# Meeting a Basic Surface: A Minibinder against Integration Host Factor

How does a small protein hold on to a surface crowded with arginine and lysine? The target is integration host factor, actinobacterial type, from Atopobiaceae, a member of a family of DNA-binding proteins. Its positive charges want acidic partners, but between them lie greasy patches, around Leu10, Ala21, Leu22 and Ala25, that want something quite different.

The target's sequence: MEENTNRYKLPVLSEEERTAALAKAVAAREARRQALDEVRAGTLDAEASLDDPRLRSCKVFMWLRAFPGIGTAKADAIMRKARIKPSRRVRGLGARQRVEVLEALEARRAGR

The binder is a minibinder of 79 residues, with three helices joined by loops.

The starting design: QLFFKSEEDLYYEMEKQMNKLEKLADEQPIKPDDDDPNSPLVVLEKLEDIFDEEMPEEPKQLEVFQVRFQDFLDKYIDP

Folding the sequences together gives this model.
């Protein structure tokens, strides 16, 4: 073991902490999936979903495609128009980008 | 060398780093056009990519996952 190649302290965890860390990771992923299902079902609207803690780490591309009628091409077009980087997650949307995305989603709901 | 002895230890450290980065990113104005590869938001997104790709949809061997996370730590946290 080389001292200079391991600058991070390895944690000493109780069995409860070890089990909790993995379980929390699995639960967060399940919560994200459930939130996306609510978007697909129409029970979680666009504005509310932008503030949903379950979706903060969700790729914007994946989130947009959860809305009815928004496939790959439309999600890409919305992101390009709003100047959203392909790797961006919901947490990273600025105020202008949030407005532009909500307008795009509202326009599609109204048939525009 | 691989320094995490278990999957649980790896996820604990990963969550710790994600929480630190998220706090730093939340304390700064969001800059949508930020090209800084070391900004907390951008670094957090890279870590989240590792988390999403190596976890539950496609289980990976611990060694592969650990190598990616170790490379991340070396490059972005303590270069």
């Amino acid at each position: 073991m080389e001292e200079n190649t391991n600058r991070y302290k390895l944690p000493v965890l109780s069995e409860e902490e070890r089990t909790a860390a993995l379980a929390k990771a699995v639960a967060a992923r399940e919560a994200r999936r459930q939130a996306l299902d609510e978007v697909r079902a129409g029970t979680l609207d666009a504005e509310a979903s932008l503030d949903d803690p379950r979706l903060r780490s969700c790729k914007v591309f994946m989130w947009l495609r959860a809305f009815p009628g928004i496939g790959t091409a439309k999600a890409d077009a919305i992101m390009r128009k709003a100047r959203i980087k392909p790797s961006r997650r919901v947490r990273g949307l600025g105020a202008r980008q949030r407005v532009e995305v909500l307008e795009a989603l509202e326009a599609r709901r109204a048939g525009r | 060398q691989l320094f995490f002895k278990s999957e649980e230890d790896l996820y604990y450290e990963m969550e710790k780093q994600m929480n630190k980065l998220e706090k730093l990113a939340d304390e700064q104005p969001i800059k949508p056009d930020d090209d800084d590869p070391n900004s907390p938001l951008v670094v957090l997104e890279k870590l989240e990519d590792i988390f999403d790709e190596e976890m539950p949809e496609e289980p990976k061997q611990l060694e592969v996952f650990q190598v990616r996370f170790q490379d991340f730590l070396d490059k972005y946290i303590d270069p």

In its modelled complex, helix 1 and helix 2 carry most of the contacts. Acidic residues face the target's Arg and Lys side chains, while Phe, Leu, Ile and Met fill the gaps. Each trial alters the template, meaning the best design so far, and a variant replaces the template only if it is predicted to do better. Structures and binding verdicts alike are computed here; nobody has measured them.

## The N-terminal loop and its partners

Trial 1

Problem: Residue 3 lies in the binder's N-terminal loop and residue 15 in helix 1. What is the effect of F3Y + E15T on how well the binder recognises the target?

Solution: Recognition is predicted to improve, and both mutations enter the template. Phe3 packed on the target's Asn6 and Leu10; Tyr3 packs on Arg7 and Tyr8 instead. Glu15 had a salt bridge with Lys24, and Thr15 touches nothing steadily. Perhaps a ring with a hydroxyl suits the more polar neighbours, but the two changes came together, so neither can claim the gain.

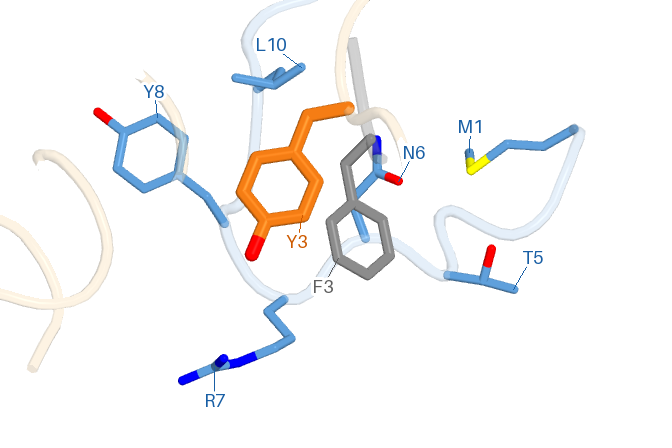
F3Y in close-up, with the old side chain in gray, the new one in orange and target residues, including Arg7, Tyr8 and Leu10, in blue. In every panel, a dashed line is a polar contact in that particular model; some don't hold up in repeat predictions, and the text doesn't count them.

Trial 2

Problem: Now take the new Tyr3 together with Glu45, on helix 2. Does predicted binding get worse or better with Y3S + E45T?

Solution: Much worse, most likely, so the template stays. Ser3 only grazes Leu10, having lost Arg7 and Tyr8. Glu45 packed on Arg88 and formed a salt bridge with it; Thr45 makes only slight contact with Ser87 and Arg89. A plausible reason is that small, neutral side chains replace an aromatic ring and a negative charge.

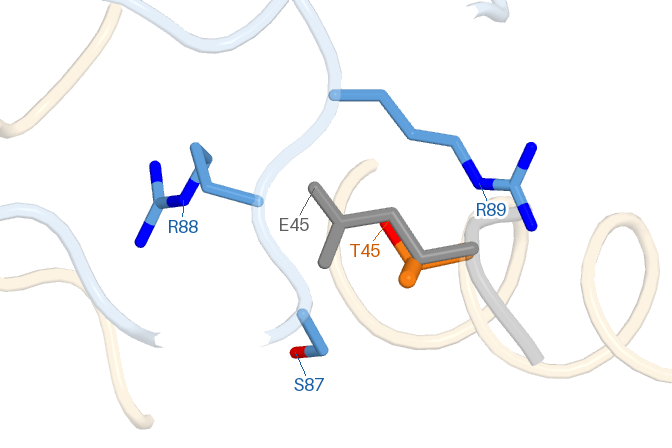
E45T in close-up, beside the target's Ser87, Arg88 and Arg89.

Trial 3

Problem: Ile30 sits in the loop between helices 1 and 2, and Leu73 on helix 3. Is the I30N + L73K variant predicted to bind the target more strongly?

Solution: No, it appears to bind far more weakly, and the template is kept. Ile30 packed on Gly92 and Leu93, and Leu73 on Tyr8; both replacements lose steady contact, and the whole modelled pose shifts. Polar Asn and charged Lys are probably poor substitutes for greasy side chains here, though the pair cannot be separated.

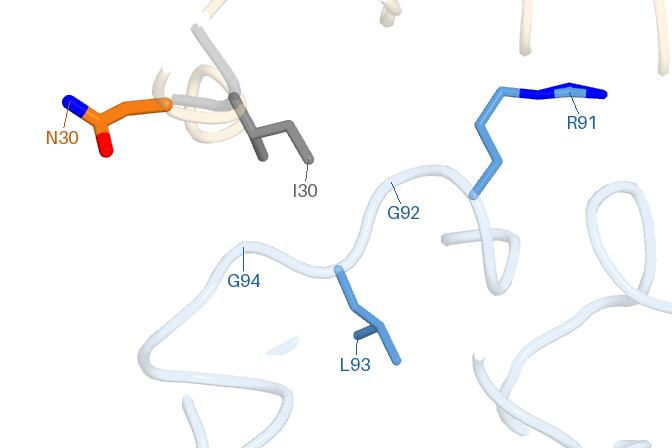
I30N in close-up, with the target's Arg91, Gly92, Leu93 and Gly94.

## The charged faces of the helices

Trial 4

Problem: Gln17 is on helix 1 and Glu48 on helix 2. Which direction does the predicted affinity move with Q17Y + E48Y?

Solution: Downward, so neither mutation is carried forward. Gln17 loses its hydrogen bond to Tyr8. Tyr48 still packs on Ser57, Arg89 and Arg91, and even hydrogen-bonds to Arg91, but the salt bridges of Glu48 with both arginines are gone. The likely lesson is that contact alone does not replace a negative charge between two positive ones.

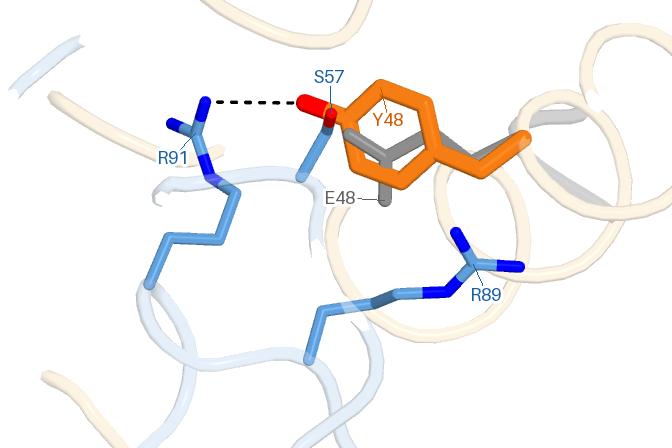
E48Y in close-up, with the target's Ser57, Arg89 and Arg91.

Trial 5

Problem: Asp26 lies near the end of helix 1, Asp74 on helix 3. What does D26I + D74A do to recognition?

Solution: Recognition is predicted to suffer, and the template stands. Asp26 had a salt bridge with Arg56 and Asp74 one with Arg7. Ile26 and Ala74 have no steady target contact. Two acids facing two arginines have become two neutral side chains, which may well be the cost, though its division between them is unknown.

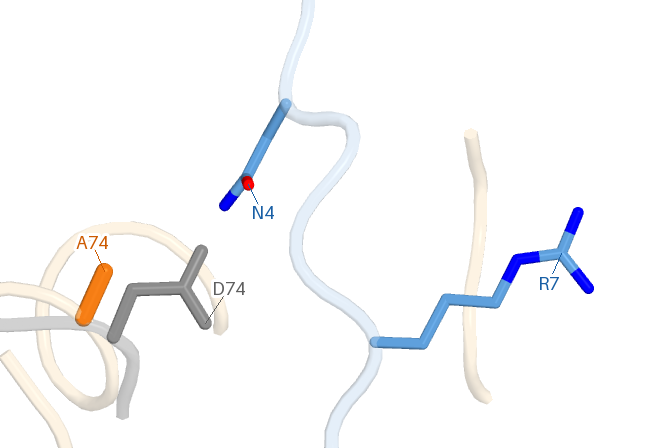
D74A in close-up, with the target's Asn4 and Arg7.

Trial 6

Problem: Pro56, on helix 2, has no steady contact with the target, and Asp78, in the C-terminal loop, packs on Tyr8. Does predicted binding get worse or better with P56D + D78L?

Solution: Better, most likely, and both mutations join the template. Asp56 forms a new salt bridge with Arg29, and Asp52 now forms one with it too. Leu78 still packs on Tyr8. Tyr11, meanwhile, gives up its hydrogen bond to Arg29. An added acid beside an arginine is a reasonable explanation, but Leu78 may have helped.

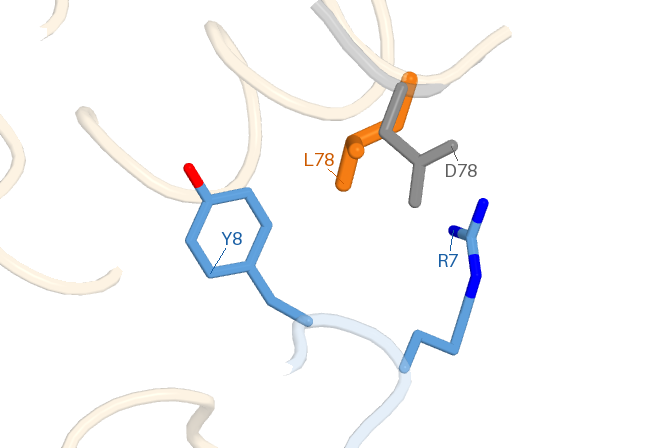
D78L in close-up, with the target's Arg7 and Tyr8.

Trial 7

Problem: What if acids on helix 2 are removed? Is the D49V + D56K variant predicted to bind more strongly?

Solution: No, it appears to bind far more weakly, and the template is unchanged. Asp49 had salt bridges with Lys59 and Arg89, and Asp56 with Arg29. The model finds no dependable placement for the variant, so there are no new contacts to read. Val49 offers no charge, and Lys56 would bring a positive charge towards Arg29, which probably repels it.

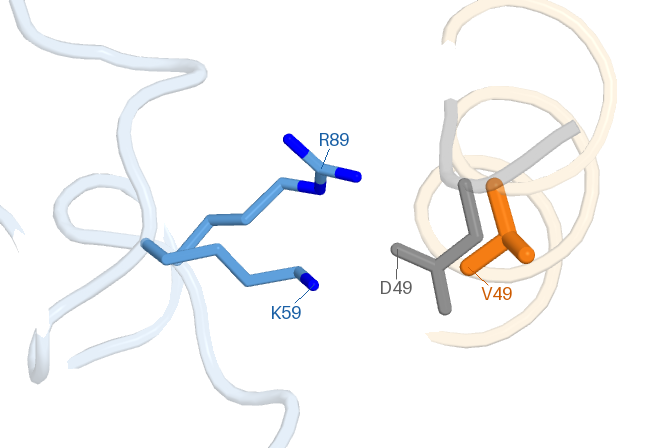
D49V in close-up, with the target's Lys59 and Arg89.

## The linking loop and the helices on either side

Trial 8

Problem: Asp35 is in the loop leading into helix 2, and Leu41 is on that helix. Which way does the predicted affinity go with D35A + L41H?

Solution: Downward, and the template stays. Asp35 loses its salt bridge with Lys85. Leu41 packed on Arg91 and Gly92, whereas His41 has only a light touch on Arg91. Losing an acid opposite a lysine, and a greasy side chain from a packed spot, are both plausible causes.

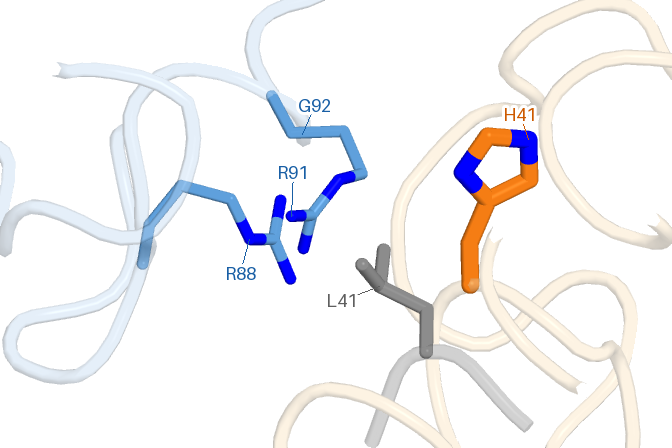
L41H in close-up, with the target's Arg88, Arg91 and Gly92.

Trial 9

Problem: Return to helix 1, where Tyr11 packs on Leu22 and Thr15 on Ala25. What is the effect of Y11I + T15E on recognition?

Solution: Recognition is predicted to improve, and both mutations are carried forward. Ile11 packs on Ala21 instead. Glu15, the original residue here, packs on Lys24 and Ala25, and its side chain hydrogen-bonds to the backbone of Ala25. Nearby, Met55 regains Ala25 and Glu8 regains Leu22. Perhaps a compact aliphatic side chain suits this small, greasy patch, but the pair shares the credit.

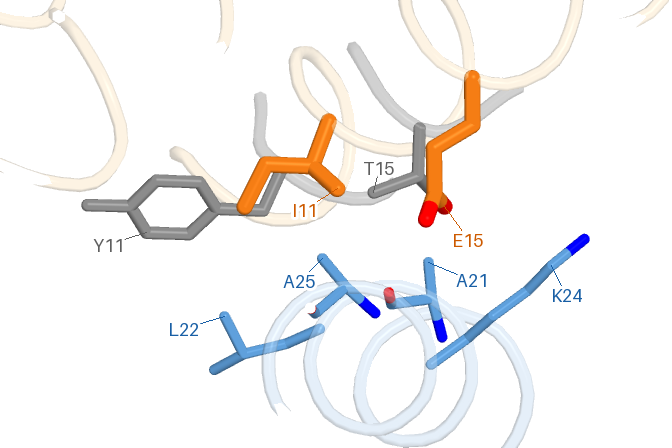
T15E and Y11I in close-up, with the target's Ala21, Leu22, Lys24 and Ala25.

Trial 10

Problem: Asp26 and Glu45 each face an arginine. Does predicted binding get worse or better with D26W + E45R?

Solution: Much worse, most likely; the template is kept. The salt bridges at stake are Asp26 with Arg56 and Glu45 with Arg88, and the variant has no pose the model can trust. Trp26 removes a negative charge, and Arg45 would set like charge against like, a probable source of trouble.

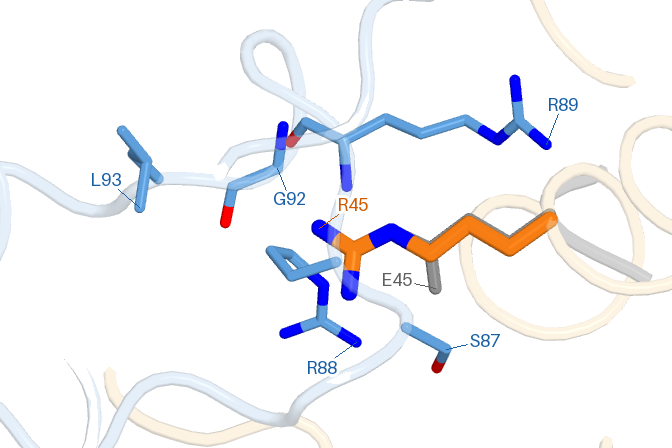
E45R in close-up, the variant laid onto the earlier design's pose, near the target's Arg88 and Arg89.

Trial 11

Problem: Here both changes preserve charge, one on helix 1 and one in the linking loop. Is the K16R + D34E variant predicted to bind more strongly?

Solution: No, it appears to bind far more weakly, and the template stays. Lys16 had no steady target contact, and Asp34 offered a hydrogen bond from its backbone to Lys85. The modelled complex is no longer reliable, and these contacts do not explain why such mild changes should cost so much.

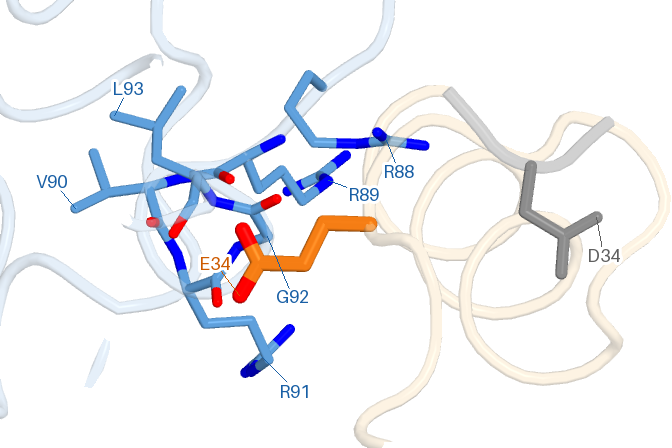
D34E in close-up, the variant laid onto the earlier design's pose, near the target's Arg88, Arg91 and Gly92.

Trial 12

Problem: Consider two more small changes, in the linking loop and on helix 2. Which direction does the predicted affinity move with I30V + D52N?

Solution: Downward, so the template holds. Ile30 packed on Gly92, Leu93 and Gly94; the shorter Val30 makes only passing contact with the two glycines. Asp52 had salt bridges with Arg29, Arg32 and Arg89, while Asn52 keeps only hydrogen bonds to the first two. Less greasy bulk and a lost charge are both likely contributors.

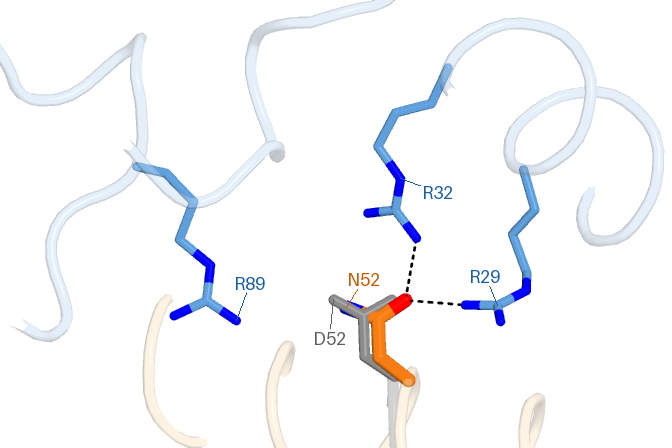
D52N in close-up, with the target's Arg29, Arg32 and Arg89.

Trial 13

Problem: Leu44 and Glu48 are neighbours on helix 2. What does L44G + E48K do to recognition?

Solution: Recognition is predicted to suffer, and neither mutation is kept. Gly44 no longer packs on Arg91. Lys48 still packs on Arg89, but the salt bridges with Arg89 and Arg91 vanish. A positive side chain among arginines is a likely handicap, and the missing leucine may add to it.

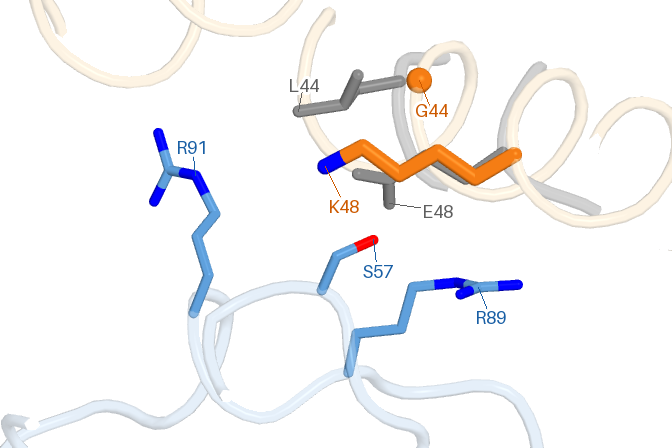
E48K and L44G in close-up, with the target's Ser57, Arg89 and Arg91.

Trial 14

Problem: Can a larger greasy side chain serve at position 41? Does predicted binding get worse or better with Y3N + L41F?

Solution: Worse, most likely, and the template remains. Tyr3 by now has only a slight contact with Leu10, and Asn3 has much the same. Phe41 keeps Arg91 but loses Gly92, and Ile30 loses Gly92 as well. The bulkier ring may fit this spot less well, though Asn3 could share the blame.

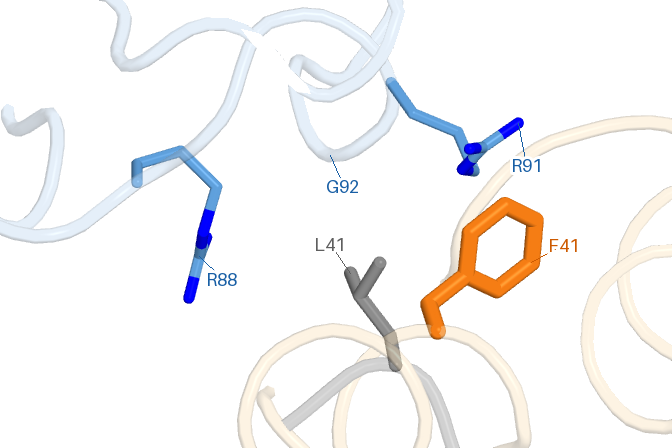
L41F in close-up, with the target's Arg88, Arg91 and Gly92.

Trial 15

Problem: Phe4, in the N-terminal loop, has no steady target contact; Leu44 packs on Arg91. Is the F4E + L44F variant predicted to bind more strongly?

Solution: No, it appears to bind far more weakly, and the template is retained. Yet Glu4 is as free of contact as Phe4 was, and Phe44 still packs on Arg91. Leu2 loses Tyr8 and Asp33 its salt bridge with Arg83, but these changes hardly account for so large a drop.

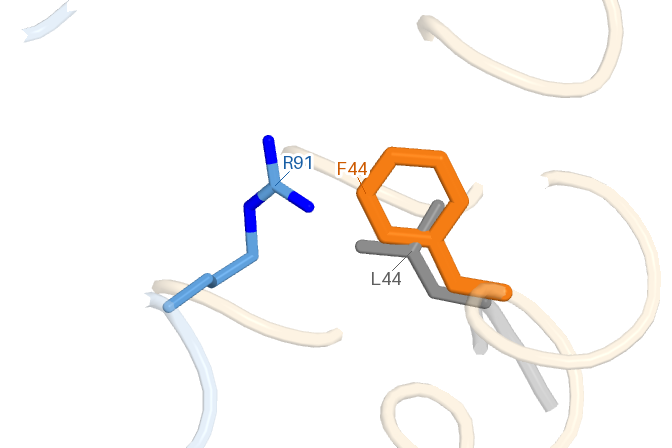
L44F in close-up, with the target's Arg91.

## Helix 3 and the edges of the interface

Trial 16

Problem: Phe65 and Gln70, on helix 3, both lack steady target contact. Which direction does the predicted affinity move with F65Y + Q70F?

Solution: Nowhere much; it stays about where it was, and the template is not replaced. Phe70 gains packing on Met1, Thr5 and Tyr8, while Tyr65 still touches nothing steadily. Elsewhere Leu2 loses Tyr8 and Asp35 its salt bridge with Lys85, so gains may simply offset losses.

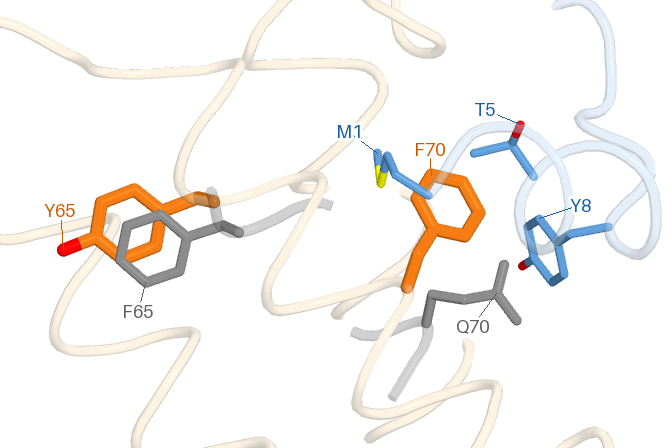
Q70F and F65Y in close-up, with the target's Met1, Thr5 and Tyr8.

Trial 17

Problem: What is the effect of N19D + E27A, both on helix 1, on recognition?

Solution: Recognition is predicted to be about the same, and the template stays. Asn19 merely brushed Lys24; Asp19 forms a salt bridge with it. Glu27 had no steady contact, nor has Ala27. Asp33, however, loses its salt bridge with Arg83, which may cancel the new one.

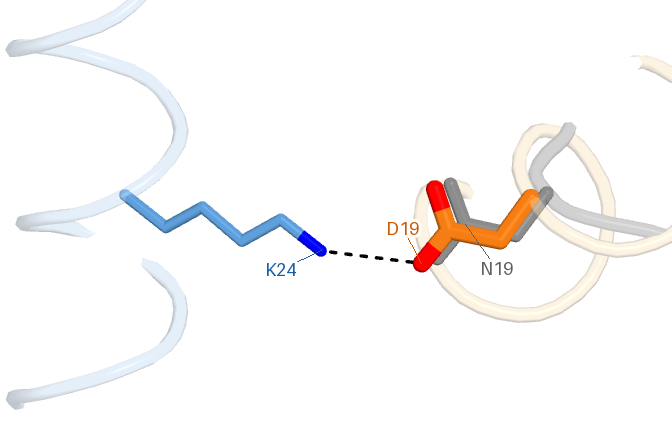
N19D in close-up, with the target's Lys24.

Trial 18

Problem: Asp9 packs on Arg18, and Glu48 bridges Arg89 and Arg91. Does predicted binding get worse or better with D9L + E48W?

Solution: Much worse, most likely, so the template is unchanged. The model cannot place this variant with confidence, leaving no new contacts to compare. Both mutations trade an acid near arginine for a neutral, greasy side chain, a probable but unseparated cause.

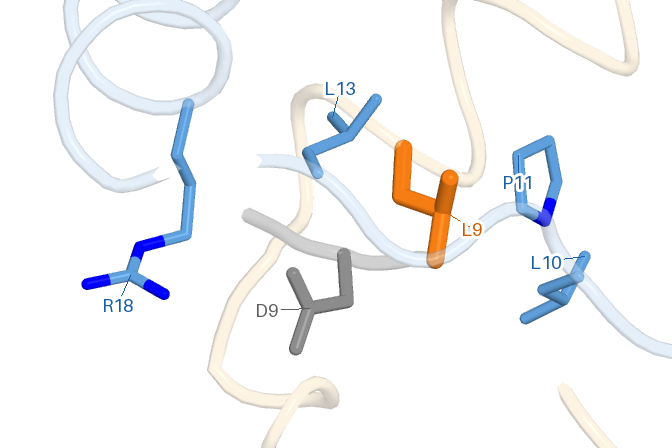
D9L in close-up, with the target's Leu10, Pro11, Leu13 and Arg18.

Trial 19

Problem: Finally, two side chains are trimmed, one on helix 1 and one in the linking loop. Is the E15G + P32A variant predicted to bind more strongly?

Solution: No, it appears comparable, and the template is kept. Gly15 loses Lys24 and Ala25 altogether. Ala32 still packs on Gln97 but not on Gly94. Phe51 gains packing on Arg29 and Met55 on Val26, which perhaps makes up the difference.

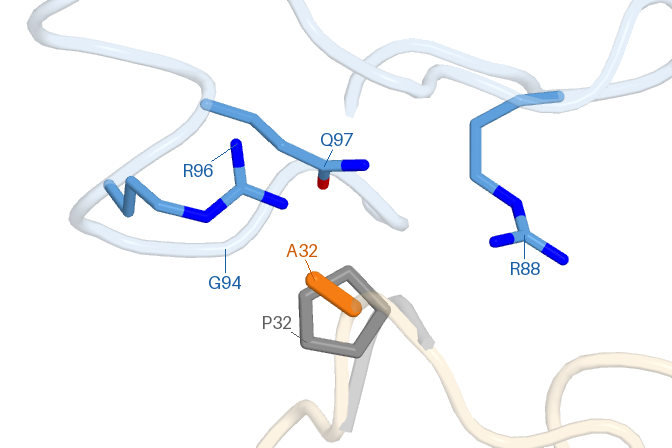
P32A in close-up, with the target's Arg88, Gly94, Arg96 and Gln97.

## What this target wants from a binder

The best design is therefore the template set in trial 9. It differs from the start by F3Y, Y11I, P56D and D78L, with Glu15 back in its original place, and it is predicted to bind far better than the starting design.

The final design: QLYFKSEEDLIYEMEKQMNKLEKLADEQPIKPDDDDPNSPLVVLEKLEDIFDEEMDEEPKQLEVFQVRFQDFLDKYILP

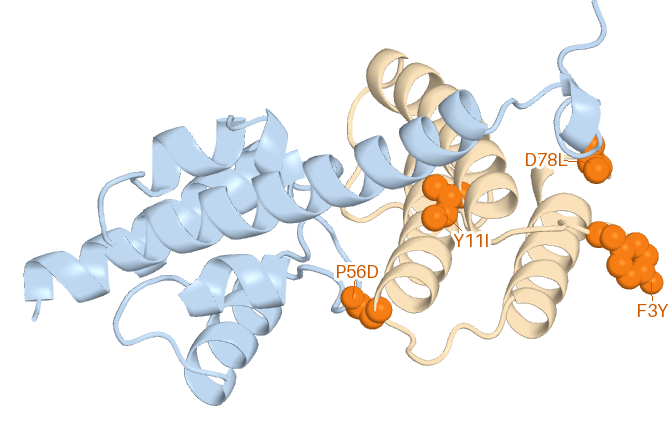
The whole final complex, with the target in pale blue, the binder in pale orange and the side chains that differ from the start as orange spheres.

Above all, the predictions favor acids facing the target's arginines and lysines. On helix 2 these are Glu45, Glu48, Asp49, Asp52 and Asp56; on helix 1, Asp26; in the linking loop, Asp35. Every replacement tried at these positions came in a variant that was predicted to do worse, whether the newcomer was neutral, aromatic or basic. Each had a partner mutation, so the share of any single position remains uncertain. Basic residues at 45, 48 and 56 look especially unwise.

Between the charges, the predictions favor fitted greasy side chains: Ile30 against Gly92, Leu93 and Gly94, and Leu41 and Leu44 against Arg91. Polar, smaller and larger replacements all appeared in weaker variants, so size seems to matter as well as greasiness. Ile11 against Ala21 arrived in a gain, as did Leu78, though neither was tested alone.

Position 3 seems to favor Tyr over Ser or Asn, again with partners involved. Position 15 is forgiving: Glu, Thr and Gly all appeared without a predicted loss. Positions 19, 27, 32, 65 and 70 also look tolerant of the changes tried. Caution is still due where contacts say little, for K16R + D34E and F4E + L44F were both predicted to cost a great deal for reasons the interface does not show.